# Mutating a nanobody against the toxin RelE

The target was RelE, an addiction module toxin from Bacteroidales, and the binder was a nanobody (VHH).

Target sequence: MSKKVKIEPVRSSESASLYTIIFEDGDMSEFAKFLNRFKDNGKLQRDYQLILYALQKILENGVQERYFRPEGKYADRVCALPIDSGKLRLYCLRISDKILILGNGGIKQTKTYNENQELNGYVMDLQKFDALLKAAEKEGSIIVEETVLNGITDKTFEL

Starting nanobody: EVQLVESGGGVVQPGGSLRLSCAASGSIFSNSIMAWYRQAPGKQRELVALILPLGLTDSADSVKGRFTISRVNAKDTVYLQMNSLRPEDTALYYCYMFDFSNSDYGDYWGQGTLVTVSS

Predicted structure:
């Protein structure tokens, strides 16, 4: 069975809008899950702060390519925060210079197989979602206008 | 309810200094991003400086090297030390508080404190 996902707004400014995704069978959006997991982690406080800093800079200045690490294939919009070195990654879709969709993330510099599988899962989920979003943009059911994704209300995507 | 109260504004000559303070009520200060914004007459509000809960800071290019943001979490207070003030720094300065992890996405603004730099 495919999983259903929706787009949920997080925060907007004159320069950028942040969205996230929520799976219909989940209690929290993917970005909320990330925040809950890491906000009080004493060993990763600096890494967590760098991600918050990057999000604030994006709200201030727009979704500039220079803030991100490229984590996906050349043909997709998947990227990761922050660009700085560190252990923590937040995976995202960079839709435009004004729209960012936040996913989930975790510890990058782990060597355990299970933790690497977790991060690959977040990236693969975003890649599958991005393919469906691109199709919706092409058919016109989702419209990218400046800092707004039009058509997200009641829209579900079947992964 | 969170409230932010600014103080320390005033009239100063070019090259002078001022220190703005913003006291927060409420238990979420220590986990919040704190910032100062300013709005000059006829202009849009702009970010001046921000400080993260653990002390990482950034500031607008126009004030780098002149303004320093700091925080004392035990006092629920953020400060803006403004040195080498210029006439273009004249504005109403607002304290701002925001926490990404708050599900209500509450951002909070102070009432503003006026800074006038004139010879």

The site was mostly helical. It included a hydrophobic patch around target F31, L35, L52, L55 and L59, a more polar stretch bearing Q45, Q49, Y53, Q56 and K57, and a strand carrying V10 and R11.

Every structure and every effect on binding described here was computed rather than measured. Residues are numbered sequentially along each chain, not by an antibody scheme. All mutations were in the binder, and each variant was built on the current lead, initially the starting nanobody.

## 1. Y96F+F98Y

In CDR3, Y96 hydrogen-bonded to target R11, and F98 lay against the same arginine. Exchanging the two residue types was predicted to be harmless but no improvement, so the current lead stayed. The variant could not be placed reliably on the target, leaving it unclear whether anything compensated for the hydroxyl removed at position 96.

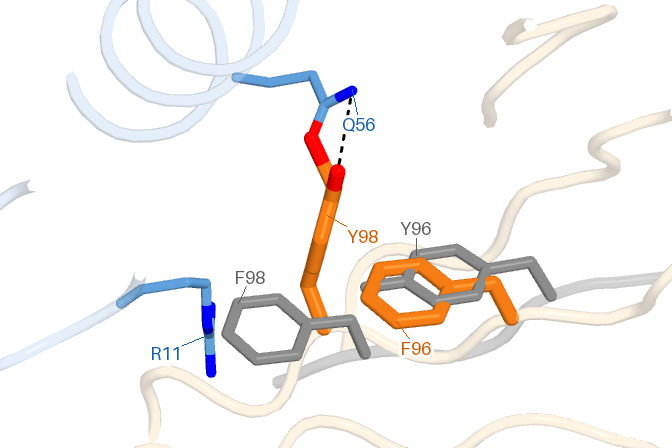
Y96F+F98Y beside target R11 and Q56, with old side chains in gray, new ones in orange and target residues in blue. In every panel, a dashed line is a polar contact in that particular model; only those that persist from model to model count as bonds in the text.

## 2. L50V+S101V

Binder L50, in CDR2, rested on target Y53, while S101 in CDR3 grazed target L35, K39 and Y48. The variant scored below the current lead and gave no dependable structure of the complex. Valine may have been too short to reach Y53, although either mutation could have been responsible.

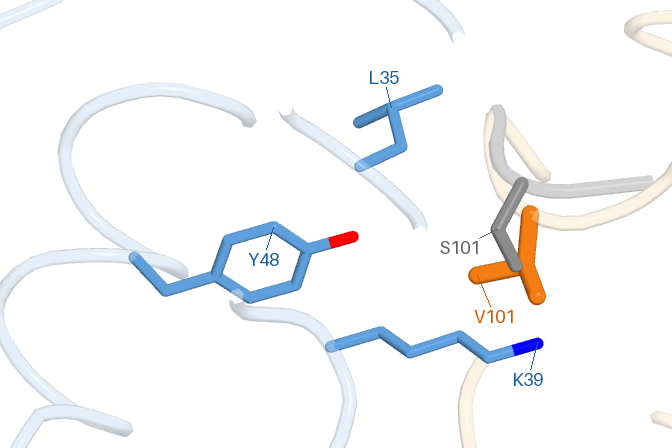
S101V with target L35, K39 and Y48.

## 3. L56Y

L56 in CDR2 made only glancing contact with target L50. Predicted affinity fell when it became tyrosine. The new contacts were uncertain, but a bulky ring with a polar tip may have fitted this spot less easily than leucine.

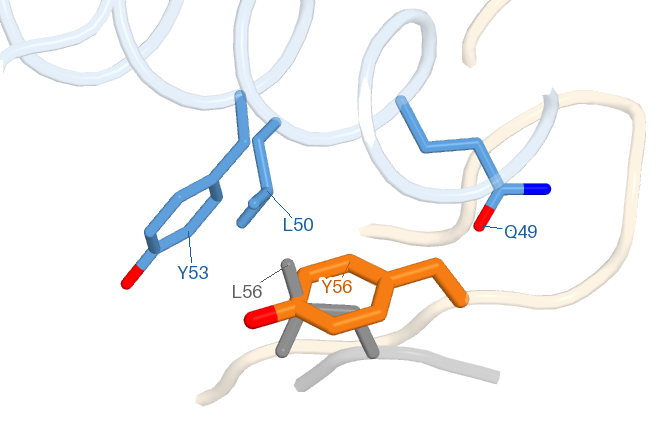
L56Y near target Q49, L50 and Y53.

## 4. F100E

F100 in CDR3 sat among target F31, L35, L52, L55 and L59. Glutamate here was predicted to impair binding. No reliable pose emerged, but the likely cause was the loss of a large nonpolar surface, together with the cost of taking a charge out of water into hydrophobic surroundings.

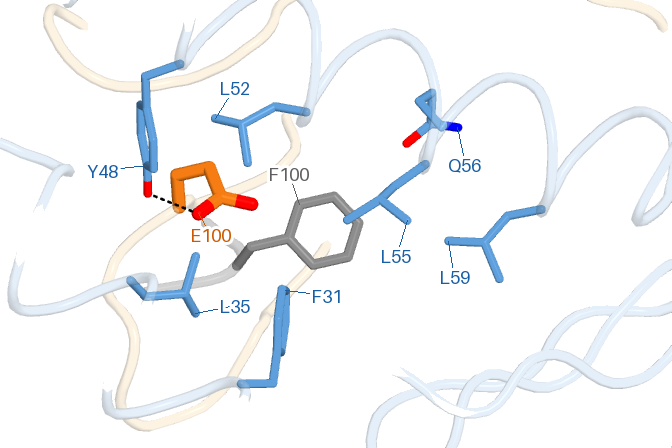
F100E among target F31, L35, L52, L55 and L59.

## 5. L52R

Binder L52, in CDR2, leaned against target Q49 and Y53. The change to arginine was computed to be unfavorable, and the binding geometry was unresolved. A long, charged side chain probably suited this packing role poorly: even polar target residues offer carbon surfaces that leucine can cover.

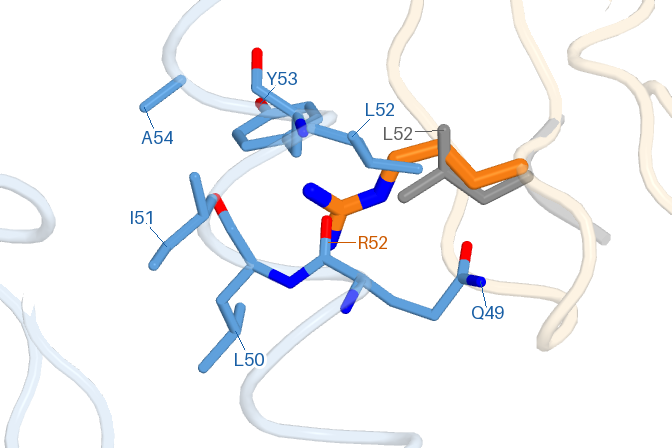
L52R, superimposed on the current lead's pose, with target Q49 through A54.

## 6. P53A+F100A

P53 in CDR2 contacted target Q49, and F100 occupied the hydrophobic patch. Replacing both with alanine was predicted to be harmful. Without a trustworthy model of the complex, the plausible inference was that a methyl group at position 100 left the patch uncovered, though the two mutations were not separated.

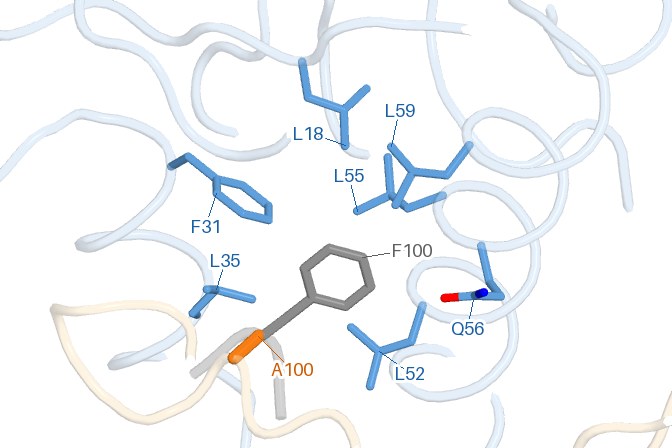
F100A, overlaid on the current lead's pose, with target F31, L35, L52, L55 and L59.

## 7. L50Y+Y105L

Binder L50 touched target Y53, and Y105 in CDR3 lay against target V10. This pair lowered predicted affinity and left the nanobody's placement in doubt. Because it altered separate parts of the interface, the cost could have come from adding one tyrosine, removing the other, or both.

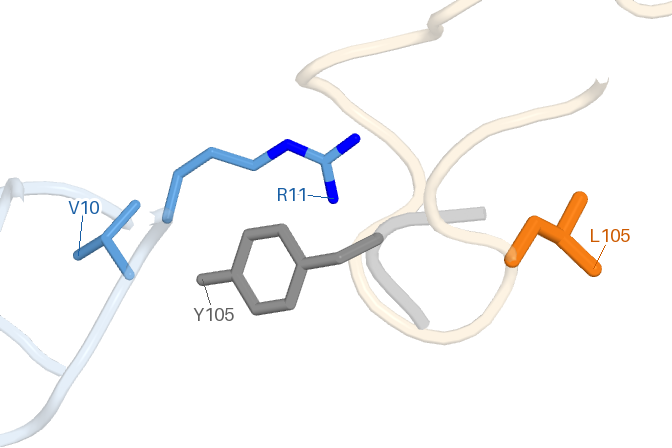
Y105L, laid over the current lead's pose, beside target V10 and R11.

## 8. F100Y+Y105E

These mutations altered the CDR3 rings that met the target's hydrophobic patch and V10, respectively. The variant scored below the current lead. Its contacts could not be assigned with confidence, but both changes put polar groups where the partners had been nonpolar, which may explain the result.

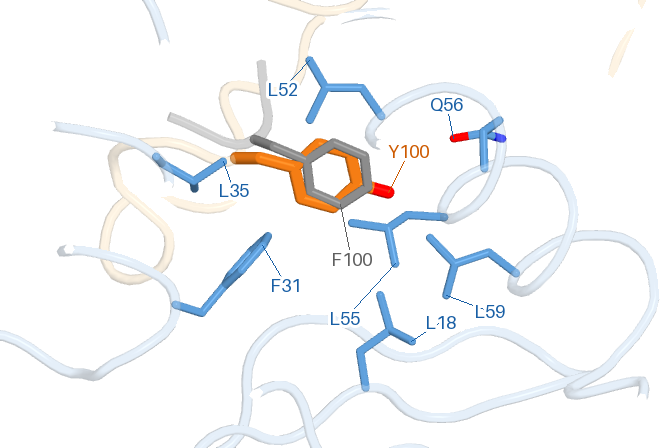
F100Y with target L18, F31, L35, L52, L55 and L59.

## 9. P53A+T57N

Within CDR2, P53 rested against target Q49, whereas T57 had no consistent contact with the target. The pair was predicted to improve binding, and this variant became the current lead.

A53 only brushed Q49, and N57 also lacked a lasting partner, so the contacts did not explain the gain. A change in the loop's shape or flexibility was possible, but neither mutation could be credited alone. The result did make F100A the likelier culprit in variant 6.

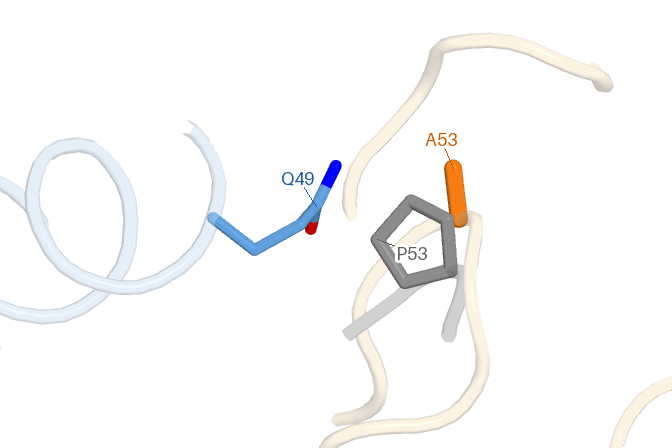
P53A next to target Q49.

## 10. Y96W+D107E

In the new current lead, Y96 touched target R11 only lightly, while D107, also in CDR3, formed a salt bridge with it. Enlarging both was computed to be unfavorable, with no well-defined pose. Glutamate kept the negative charge, so its extra length or the tryptophan's bulk may have disturbed the fit around R11.

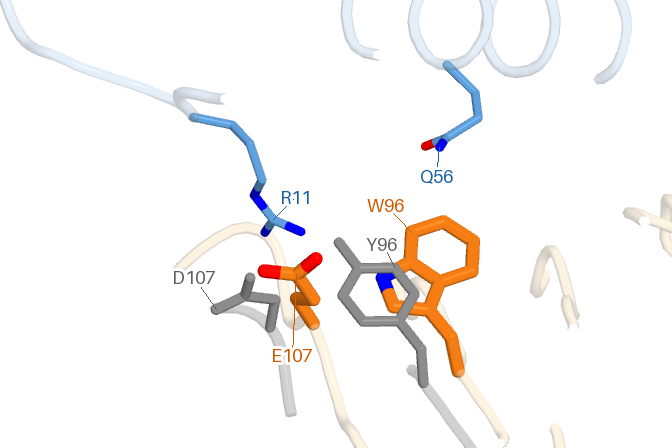
Y96W+D107E with target R11 and Q56.

## 11. L54Y

L54 in CDR2 lay across target Q45 and Q49. Tyrosine in its place was predicted to impair binding. The model was too uncertain to show why, although a rigid ring might have settled between the glutamines less well than leucine.

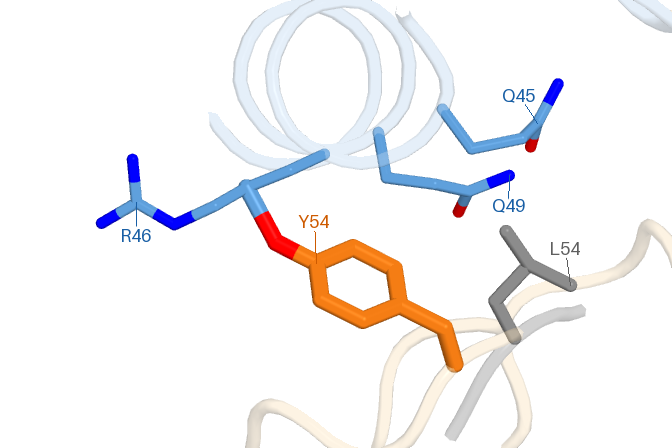
L54Y alongside target Q45, R46 and Q49.

## 12. L50F

Binder L50 still packed against target Y53. With phenylalanine there, predicted affinity rose sharply, and the mutation joined P53A+T57N in the current lead.

F50 kept the Y53 contact and also reached target Q56 and K57. Nearby, binder L56 now packed against target Q49 and L50, while binder D58 lost its hydrogen bond to Y53. Broader packing along the helix probably outweighed that loss. Tyrosine had offered a similar ring in variant 7, where its hydroxyl or the accompanying Y105L may have cancelled any benefit.

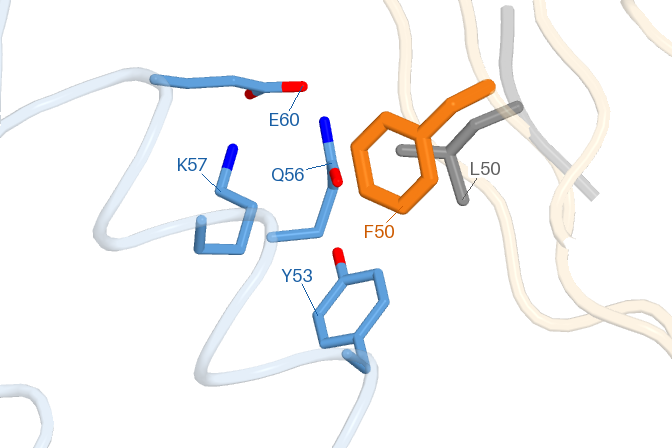
L50F with target Y53, Q56, K57 and E60.

## 13. F50W+F98I

F50 spanned target Y53, Q56 and K57, and F98 lay against target R11. The variant scored far below the current lead and had no convincing placement. Tryptophan may have been too large at position 50, or isoleucine may have lacked the flat face that suits an arginine; their effects could not be told apart.

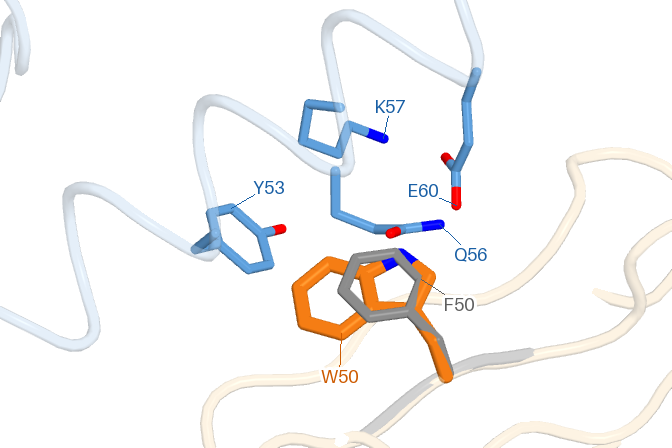
F50W, superimposed on the current lead's pose, with target Y53, Q56, K57 and E60.

## 14. L54F+L56T

Binder L54 contacted target Q45 and Q49, while L56 now covered target Q49, L50 and Y53. Changing both was predicted to be very harmful. The new contacts were undetermined, but threonine probably offered too little nonpolar surface, and a ring at position 54 may have fitted poorly, as suspected for L54Y.

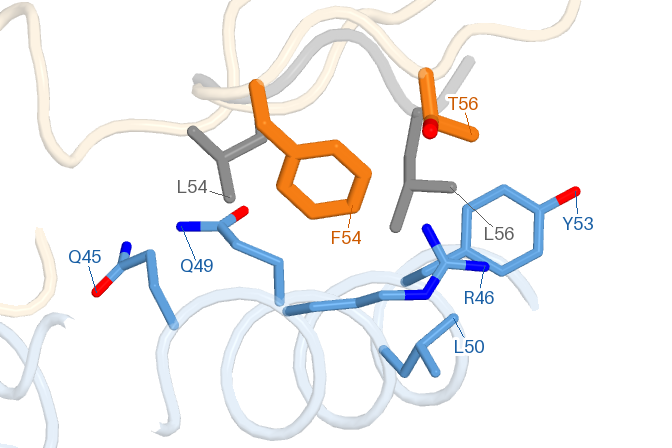
L54F+L56T near target Q45, R46, Q49, L50 and Y53.

## 15. F50V

This mutation replaced only the ring lying against target Y53, Q56 and K57. Predicted affinity fell steeply.

V50 retained just the Q56 contact. Binder L52 also lost its packing against target L52, as did binder L56 against target Q49 and Y53. New contacts appeared but evidently did not compensate: binder I33 met target L52, binder Q44 hydrogen-bonded to target E14, and binder Y105 to the backbone of target A32. This suggested that F50 helped seat the rest of CDR2 as well as making its own contacts.

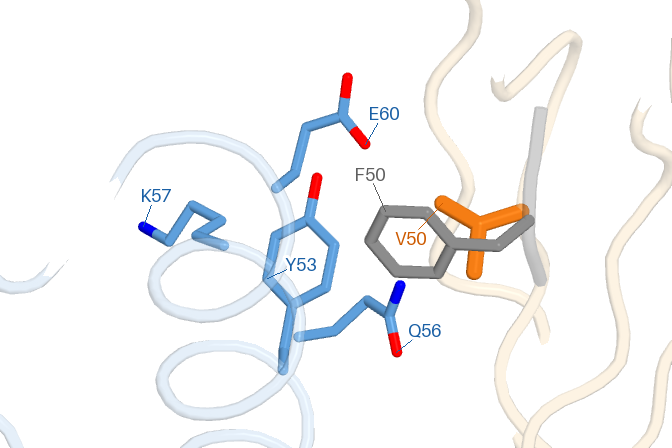
F50V beside target Y53, Q56, K57 and E60.

## 16. N31S+F100W

N31 in CDR1 had no persistent target contact, while F100 in the current lead touched target R11, L18, F31, L35, L52 and L55. The variant scored above the current lead and replaced it.

W100 kept all those partners and added target L59, which F100 had contacted in the starting nanobody. S31 did not engage the target consistently. The larger indole ring probably filled the hydrophobic patch more completely, although no variant isolated it from N31S.

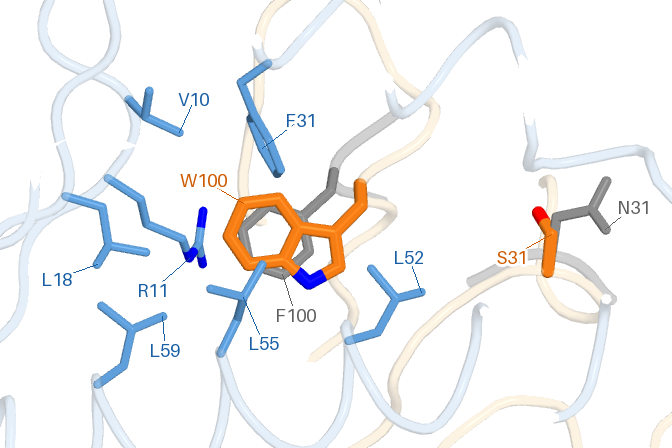
N31S+F100W with target R11, L18, F31, L52, L55 and L59.

## The final design and what RelE wants from a binder

The best design carried N31S+L50F+P53A+T57N+F100W. Its predicted binding was far better than that of the starting nanobody, and its interface was modelled with confidence.

Final nanobody: EVQLVESGGGVVQPGGSLRLSCAASGSIFSSSIMAWYRQAPGKQRELVAFILALGLNDSADSVKGRFTISRVNAKDTVYLQMNSLRPEDTALYYCYMFDWSNSDYGDYWGQGTLVTVSS

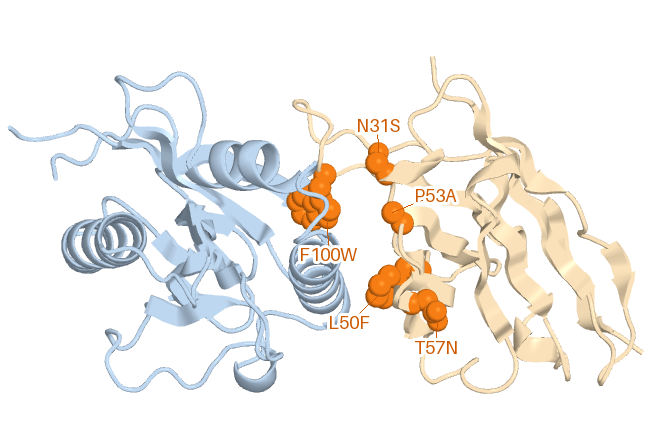
The final complex, with the target in pale blue, the binder in pale orange and side chains that differ from the start as orange spheres.

The predictions favored aromatic anchors at binder positions 50 and 100. Phenylalanine at 50, against target Y53, Q56 and K57, had the clearest support, from single mutations both to and from it. Position 100 called for a large hydrophobic ring, with tryptophan in the best design.

Around these anchors, the predictions favored keeping binder leucines 52, 54 and 56 along the target helix, and acidic D58 paired with target K57. Target R11 was held by a hydrogen bond from Y96, the ring of F98, a salt bridge from D107 and a backbone hydrogen bond from Y105, which also covered target V10. Framework L47 rested on target E60, but like D58 it was never varied.

The predictions argued against charge at binder positions 52 and 100, valine at 50, and tyrosine at 54 or 56. Tyrosine or tryptophan at 50, alanine or tyrosine at 100, removal of the rings at 98 or 105, and larger residues at 96 and 107 also looked unfavorable, though only as parts of paired mutations.